The target is a pirin family protein from Dielma fastidiosa.

Target sequence: MIKKIDHQLMGRFHNSWLNTYYHFSFGDYYDAEKMHYGMLRVVNDDTIQPLSGFDLHSHKNMEILTYVVQGECTHRDNDREQTLKRGMMQLMSAGTGIAHSEVNMQDSLLRMIQIWIYPNELDLTPDYQLAALPWHERYNRWLLLASQRDEAPLHLHQDMNIYACELSDAAEIELKVMPLRQVYLVVLEGRVRIEDMLFDAHDGAGIDESTRLKAASWAHVLMFEMAKL

Starting minibinder sequence: MTAKEALEIVKEYRERGASPEEIHEVQRQAILELIKQMESPEGASDEELKEIVKAINILQKELLSLLGDKLEEVYKSFLDN

In silico complex, binder last:
């Protein structure tokens, strides 16, 4: 089955510095049918104005990833600072607790995807990881960014595999779903076709059967592969 | 239901030779119920939350073991694309 999550029907938040799409219930947005997808709890598609961002705030017992689509994110934790650029993914394993900030220090828009995944163990030692793989490694192929496997670029503390792909115009790629598994797909940029359904930028898709993605134009996507719930 | 009850229910289905589909459905329901408890601040201590998360992880690991080498095939197919 392929279920379209139309971005026009998502929860939205907008103020002077932030525009966001909520794929799942978050903040003041509540939809009983969109609490999570498997162990994937949050997918927030944030656009942040120049010289703005999330001030220092805390998390506990959550696996938090940030994927930068456009611009640059300045991340700070304690006395550490890190710049995240297009195509980079950071994993913060909050564990016993972490306080951090995320700010757009540039003169142009920042667009990033904030991802929360339930951990497979509480009270882990707080940790940060960064995947800064060359952009071209996702060209017309699935690039693994995170997995619970030790050899993954980001070691995630949950049974979930995260991939990115850039599809050239009219390119196709197989999306394989094994028995007892499911996929959440996020169309970041461009447009894809799956069977007779068209997906625009910001759309999500729940997929529990193997299929093929066809770029209806150039496209950039994230794929989350996990246990079927 | 408690974390112990969730694990026992699934164990009972396995011991009576339930089909993989039946075991998956019981695991799915148990995990979903445990997630609801994990998201509810009412009535759950820190120790209860740890047991809930541990139970979810146990149930997911058992499901992965049913897939065996098939999950490795998925990783390999993505690496080859």
């Amino acid at each position: 089955m392929i279920k379209k999550i139309d971005h026009q029907l998502m929860g939205r938040f907008h103020n002077s510095w932030l525009n966001t799409y909520y794929h799942f219930s978050f903040g003041d947005y509540y939809d009983a049918e969109k609490m999570h997808y498997g162990m994937l709890r949050v997918v927030n598609d944030d656009t942040i104005q120049p010289l703005s961002g999330f001030d220092l705030h805390s998390h506990k017992n959550m696996e938090i990833l940030t994927y930068v689509v456009q611009g640059e994110c300045t991340h700070r934790d304690n006395d550490r600072e890190q710049t995240l650029k297009r195509g980079m993914m950071q994993l913060m394993s909050a564990g016993t607790g972490i306080a951090h900030s995320e700010v757009n220090m540039q003169d142009s828009l920042l667009r990033m995807i904030q991802i929360w995944i339930y951990p497979n163990e509480l009270d882990l030692t707080p940790d940060y990881q960064l995947a800064a793989l060359p952009w071209h490694e996702r060209y017309n192929r699935w690039l693994l960014l995170a997995s619970q496997r030790d050899e993954a670029p980001l070691h995630l503390h949950q049974d979930m595999n995260i991939y990115a792909c850039e599809l050239s115009d009219a390119a196709e790629i197989e999306l394989k779903v094994m028995p007892l598994r499911q996929v959440y797909l996020v169309v970041l940029e461009g447009r894809v076709r799956i069977e007779d359904m068209l997906f625009d930028a910001h759309d999500g898709a729940g997929i529990d059967e193997s299929t093929r993605l066809k770029a209806a134009s150039w496209a950039h996507v994230l794929m989350f592969e996990m246990a079927k719930l | 239901m408690t974390a112990k009850e969730a694990l026992e229910i699934v164990k009972e289905y396995r011991e009576r030779g339930a089909s993989p589909e039946e075991i998956h459905e019981v695991q799915r329901q148990a995990i979903l119920e445990l997630i609801k408890q994990m998201e509810s601040p009412e009535g759950a201590s820190d120790e209860e939350l740890k047991e809930i998360v541990k139970a979810i992880n146990i149930l997911q690991k058992e499901l992965l073991s049913l897939l065996g080498d098939k999950l490795e095939e998925v990783y390999k197919s993505f690496l080859d694309n």

All structures and binding outcomes described here are computational predictions, and none has been measured.

Next to the starting sequence, the mutant with isoleucine 35 to phenylalanine and glutamate 72 to leucine is predicted to bind far worse. In helix 2, Phe35 keeps target His36 and Met39 and adds Tyr118, but in helix 4, Leu72 gives up a salt bridge to target Arg149. Either the added bulk or the lost charge could be responsible.

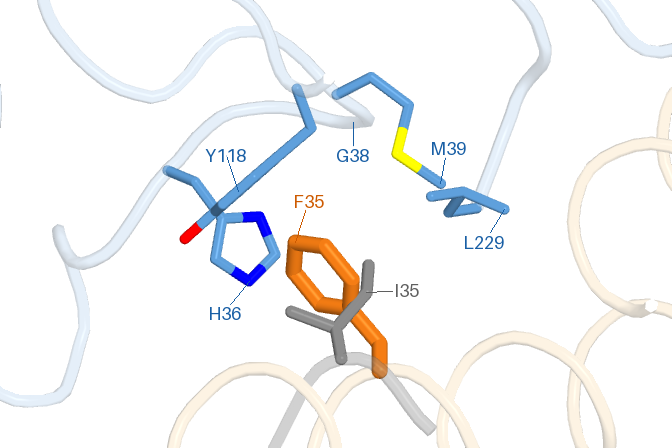
Isoleucine 35 to phenylalanine near target His36, Met39 and Tyr118, with the old side chain gray, the new one orange and target residues blue. In every panel, a dashed line is a polar contact in that particular model; the text goes by what most predictions agree on, which may be fewer bonds.

Combining phenylalanine 78 to methionine with asparagine 81 to tyrosine leaves predicted binding about unchanged. Met78 lies against target Trp142, Tyr163 and Met223 as the ring did, suggesting that this patch accepts either hydrophobic shape. Terminal Tyr81 loses target Trp142 and Ile173. Neither mutation is kept.

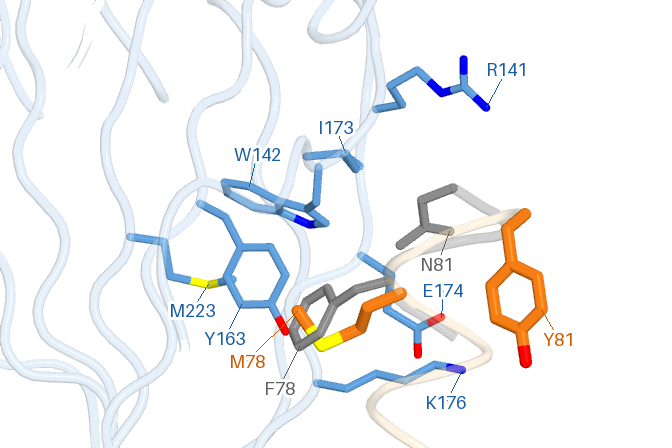
Phenylalanine 78 to methionine and asparagine 81 to tyrosine near target Trp142, Tyr163 and Met223.

The pair glutamate 39 to threonine and tyrosine 75 to threonine is classed as reducing predicted affinity. Thr39 still touches target Tyr118 but no longer hydrogen-bonds to it, while Thr75 keeps target Arg149 and loses Asn161. The shorter side chains probably lack the necessary reach.

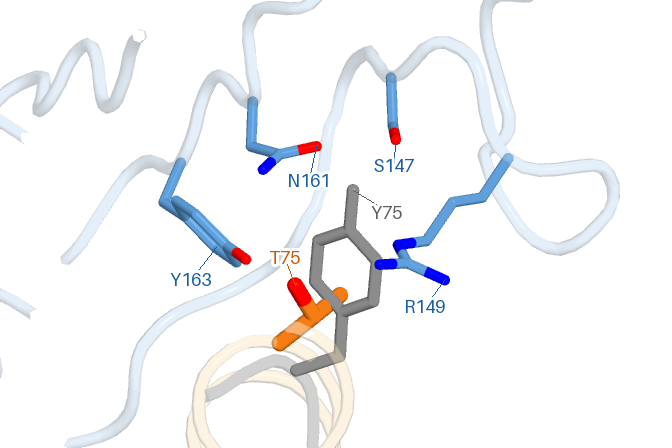
Tyrosine 75 to threonine near target Arg149 and Asn161.

After arginine 28 to glutamate and leucine 64 to valine, the binder is expected to bind much more loosely. Glu28 still rests on target Leu229, although the charge reversal may be unfavorable near the end of the target chain. In helix 3, the smaller Val64 only grazes target Asp159, against which leucine sits firmly.

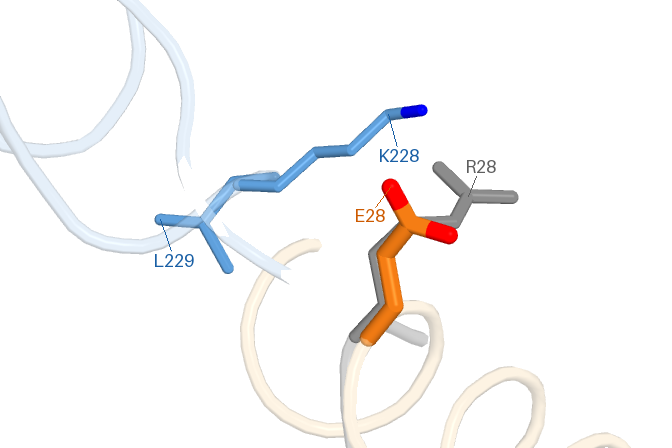
Arginine 28 to glutamate beside target Lys228 and Leu229.

Arginine 28 to tyrosine with leucine 63 to tryptophan is predicted to be very harmful to binding. In the parent sequence, Arg28 lies against target Leu229 and Leu63 just brushes target Leu180. The mutant has no reliable placement on the target, so crowding by the two rings is only a conjecture.

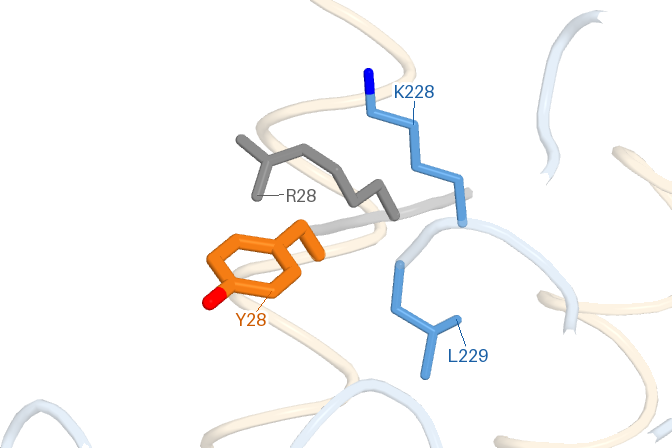
Arginine 28 to tyrosine beside target Lys228 and Leu229.

Relative to the parent sequence, the mutant with valine 53 to isoleucine and tyrosine 75 to arginine is expected to bind worse. Ile53 preserves the contacts with target Asn120, Glu121 and Leu122. Arg75 replaces ring packing on target Arg149 and Asn161 with a positive charge near Arg149, making repulsion a plausible cause.

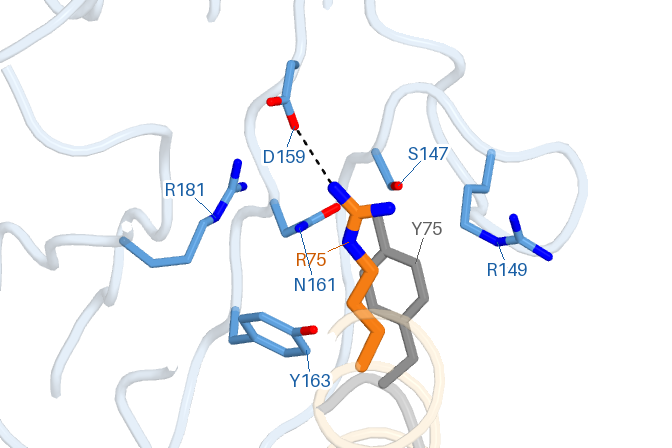
Tyrosine 75 to arginine near target Arg149, Asn161 and Arg181.

Arginine 28 to glutamine together with glutamine 60 to glutamate greatly weakens predicted binding. The original residues contact target Leu229 and hydrogen-bond to target Gln158, respectively, but the mutant cannot be positioned with confidence. Both mutations make the binder more negative, and Glu60 might sit uncomfortably near target Asp159.

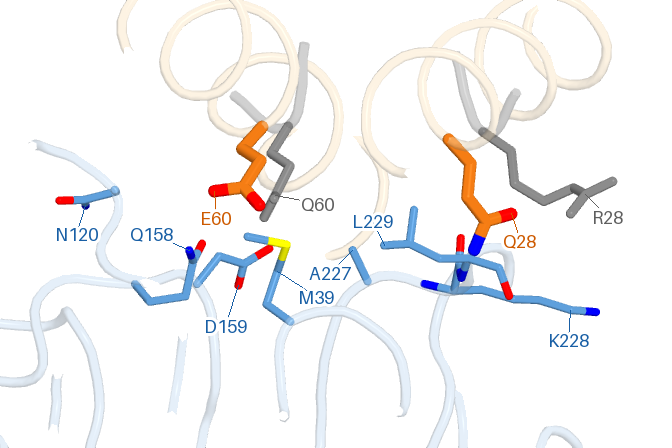
Glutamine 60 to glutamate and arginine 28 to glutamine, overlaid on the parent's pose near target Gln158, Asp159 and Leu229.

The pair isoleucine 31 to valine and leucine 79 to methionine is classed as roughly neutral for predicted affinity. Val31 maintains the hydrophobic contact with target Leu229. Position 79 stays peripheral, exchanging a glancing contact with target Arg141 for similar ones with Trp142 and Leu144. The parent sequence is retained.

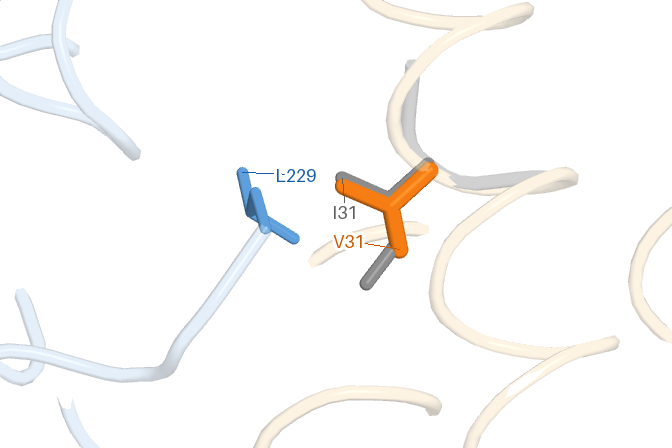
Isoleucine 31 to valine beside target Leu229.

With histidine 24 to tyrosine and leucine 64 to arginine, the binder is predicted to bind more tightly. Tyr24 keeps target Leu180 and adds a hydrogen bond to the backbone of target Lys228. Arg64 turns a simple contact with target Asp159 into a salt bridge, a natural match for an acidic residue. Binder Leu67 and Leu71 also gain packing on target residues 178 to 181. Both mutations enter the parent sequence.

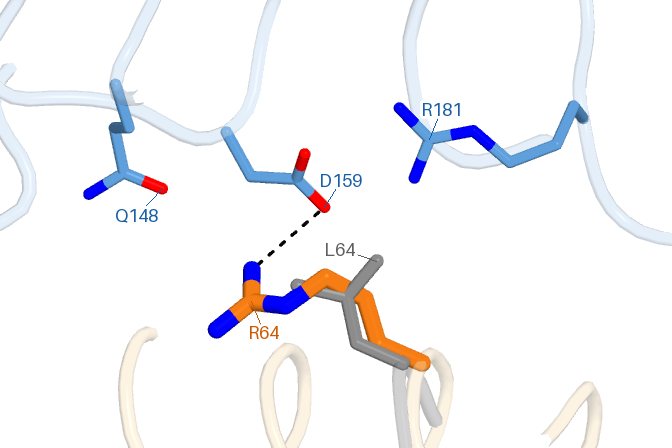
Leucine 64 to arginine near target Asp159 and Arg181.

Isoleucine 31 to lysine with leucine 66 to glycine is predicted to be strongly detrimental. Lys31 still meets target Leu229 but brings a charge to a hydrophobic contact. Gly66 loses the packing on target Leu180 and may destabilize helix 3. The hydrogen bond from binder Tyr24 also disappears.

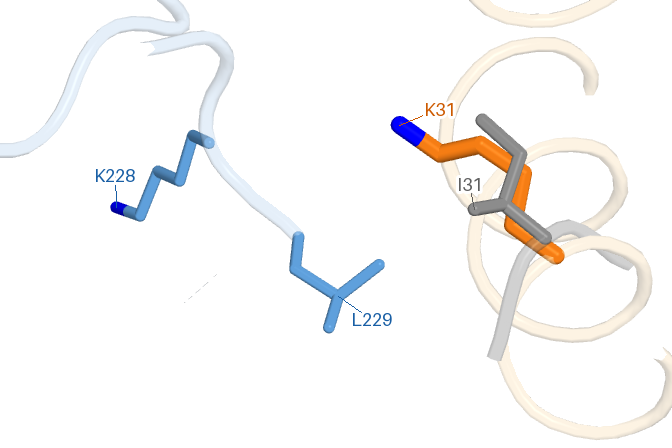
Isoleucine 31 to lysine beside target Lys228 and Leu229.

Compared with the parent sequence, the mutant with glutamate 72 to valine and serine 77 to methionine is predicted to bind worse. Met77 makes fuller contact with target Lys176 than serine does. Val72 escapes the nearby negative charge of target Glu151 but, like Leu72, forfeits the Arg149 salt bridge, which may matter more.

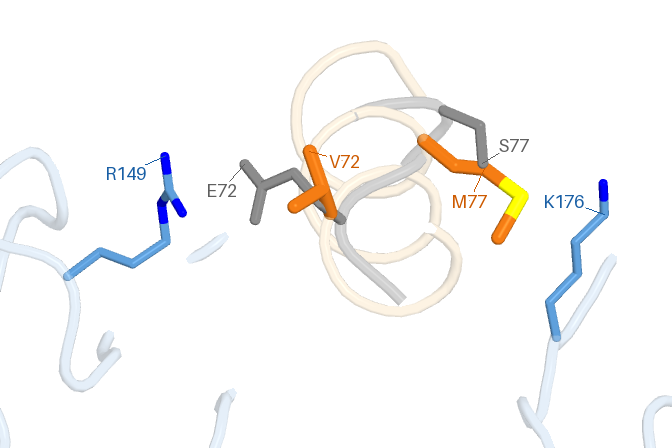
Serine 77 to methionine and glutamate 72 to valine with target Lys176 and Arg149.

Leucine 66 to lysine plus leucine 71 to lysine sharply weakens modelled binding. Lys66 loses its hold on target Leu180. Lys71 gains a salt bridge to target Asp159, but abandons packing on Met178 and Arg181 and places its charge near the latter. The new ion pair apparently cannot replace the two leucines' contacts.

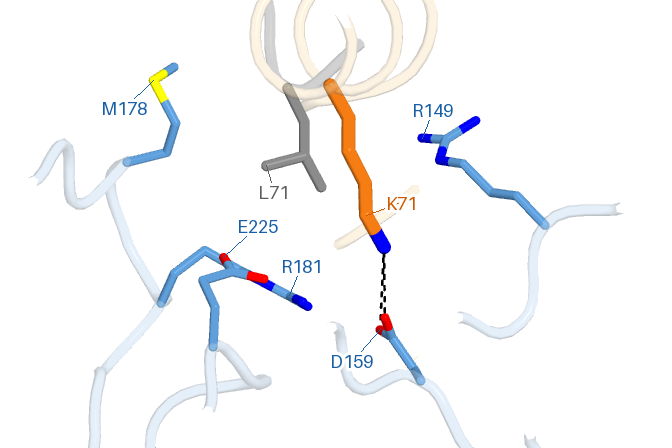
Leucine 71 to lysine near target Asp159, Met178 and Arg181.

The pair lysine 50 to tryptophan and tyrosine 75 to asparagine is classed as strongly reducing predicted affinity. No dependable arrangement of the complex emerges. In the parent sequence, Lys50 forms a salt bridge with target Asp123, and Tyr75 now hydrogen-bonds to target Asn161, Arg181 and Glu225. Tryptophan lacks the charge for the first role, and asparagine is probably too short for the second.

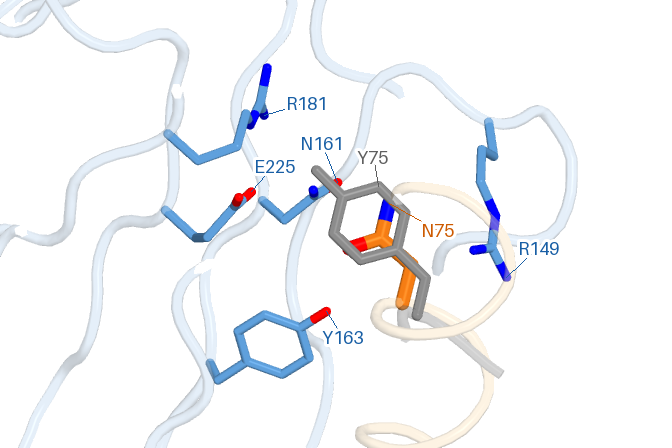
Tyrosine 75 to asparagine near target Asn161, Arg181 and Glu225.

After tyrosine 24 to histidine and leucine 67 to methionine, the binder is expected to bind much as before. His24 keeps target Leu180 without the backbone hydrogen bond, and Met67 keeps target Pro179 and Leu180 while trading Arg181 for Met178. This hints that Arg64 drives the earlier gain, although Met67 could be masking a loss. Neither mutation is adopted.

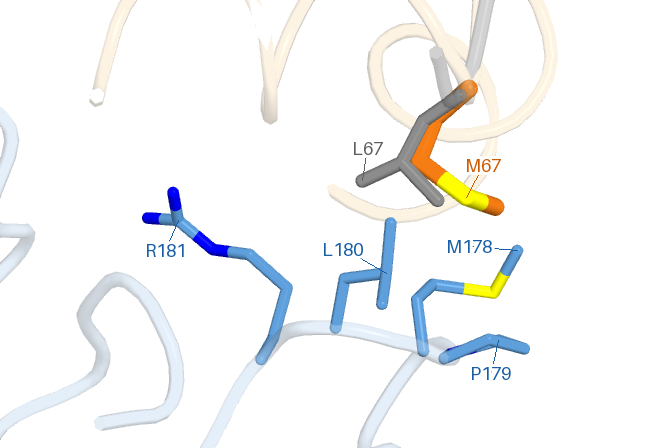
Leucine 67 to methionine beside target Met178, Pro179, Leu180 and Arg181.

Leucine 67 to glutamate with tyrosine 75 to arginine is expected to do substantial harm to binding. Glu67 loses target Pro179 and sets a charge against Leu180, where leucine and methionine seem better suited. Arg75 makes no lasting contact, removing the tyrosine's hydrogen bonds, and binder Glu72 loses its salt bridge.

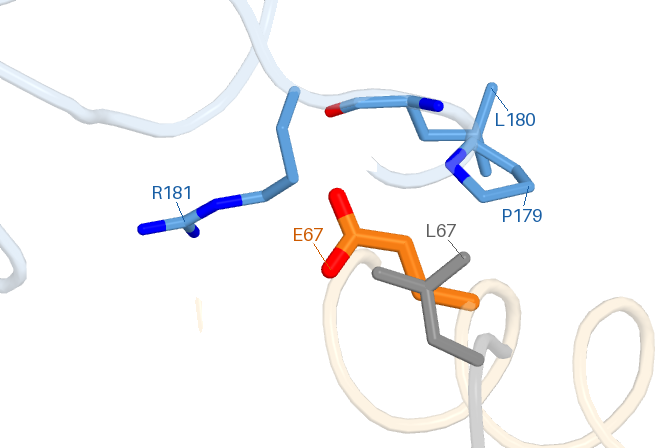
Leucine 67 to glutamate beside target Pro179, Leu180 and Arg181.

Next to the parent sequence, the mutant with leucine 49 to isoleucine and glutamine 60 to arginine is predicted to bind far worse. Leu49 only skims target Leu122, whereas Gln60 hydrogen-bonds to target Gln158. The mutant's placement is too uncertain for contacts to explain the loss, but position 60 may tolerate neither sign of charge.

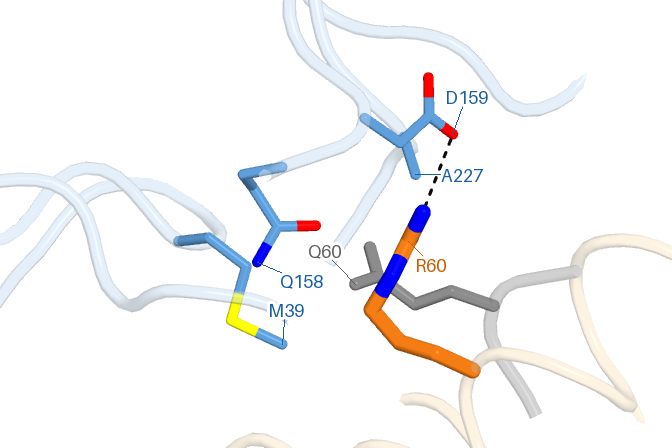
Glutamine 60 to arginine near target Met39, Gln158 and Asp159.

Glutamine 60 to leucine combined with valine 74 to alanine strengthens predicted binding. Leu60 exchanges the hydrogen bond to target Gln158 for packing on target Met39, joining binder Ile35 and Ile56. A partly hydrophobic site would also fit the poor results with glutamate and arginine here. Ala74 keeps target Met178 and releases Lys176. Both mutations are carried forward, their contributions unresolved.

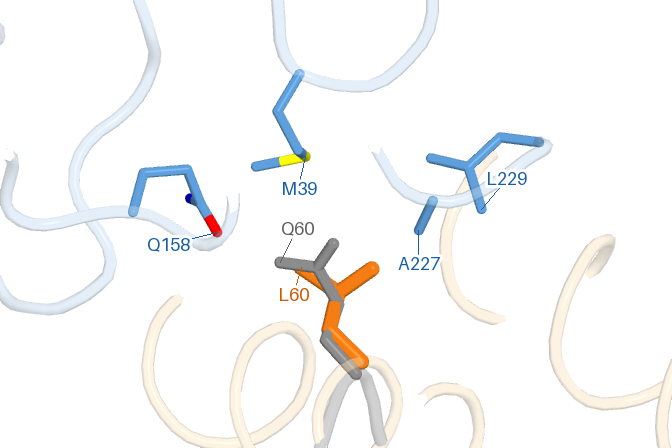
Glutamine 60 to leucine near target Met39 and Gln158.

The pair methionine 38 to leucine and leucine 79 to tyrosine is classed as enhancing predicted affinity. Leu38 maintains the contact with target Tyr118, while binder Glu39 shifts from Tyr118 to target Met35. Whereas Leu79 rests on target Leu144, Tyr79 packs among target Trp142, Tyr163, Lys176 and Met223 and hydrogen-bonds to the Lys176 backbone. This broader fit is a plausible source of the gain, though it is not tested alone. Both mutations are kept.

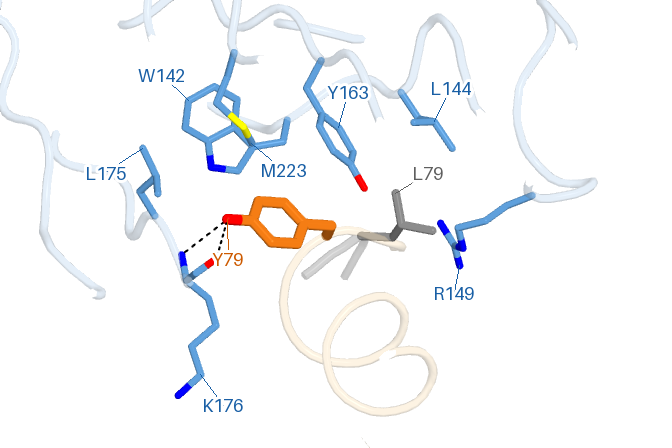
Leucine 79 to tyrosine among target Trp142, Tyr163, Lys176 and Met223.

This mutant is the best design overall, with a confidently modelled interface and far better predicted binding than the start. It carries Tyr24, Leu38, Leu60, Arg64, Ala74 and Tyr79.

Final sequence: MTAKEALEIVKEYRERGASPEEIYEVQRQAILELIKQLESPEGASDEELKEIVKAINILLKELRSLLGDKLEEAYKSFYDN

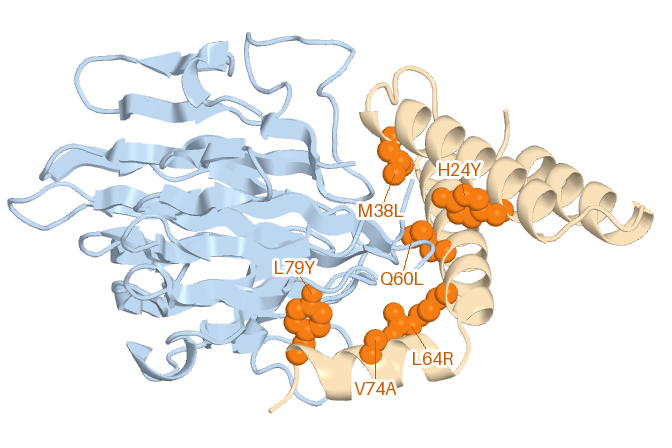
The final complex, with the target pale blue, the binder pale orange and side chains that differ from the start as orange spheres.

The predictions favor hydrophobic side chains at binder positions 31 and 32 against target Leu229, at 35, 38, 56 and 60 around target Met39 and Tyr118, at 53 against target residues 120 to 122, and at 66, 67 and 71 along target residues 178 to 181. They favor tyrosine at 75, bonding to target Asn161, Arg181 and Glu225, and at 79, covering the patch around target Trp142 and Tyr163. The preferred charges pair binder Lys50, Arg64 and Glu72 with target Asp123, Asp159 and Arg149, respectively. Because every mutation is tested with a partner, individual preferences remain inferences. With that caveat, the predictions argue against replacing binder Arg28 or Tyr75, removing the acid at 72, placing glycine at 66, or introducing charge at 31, 60, 66, 67 or 71.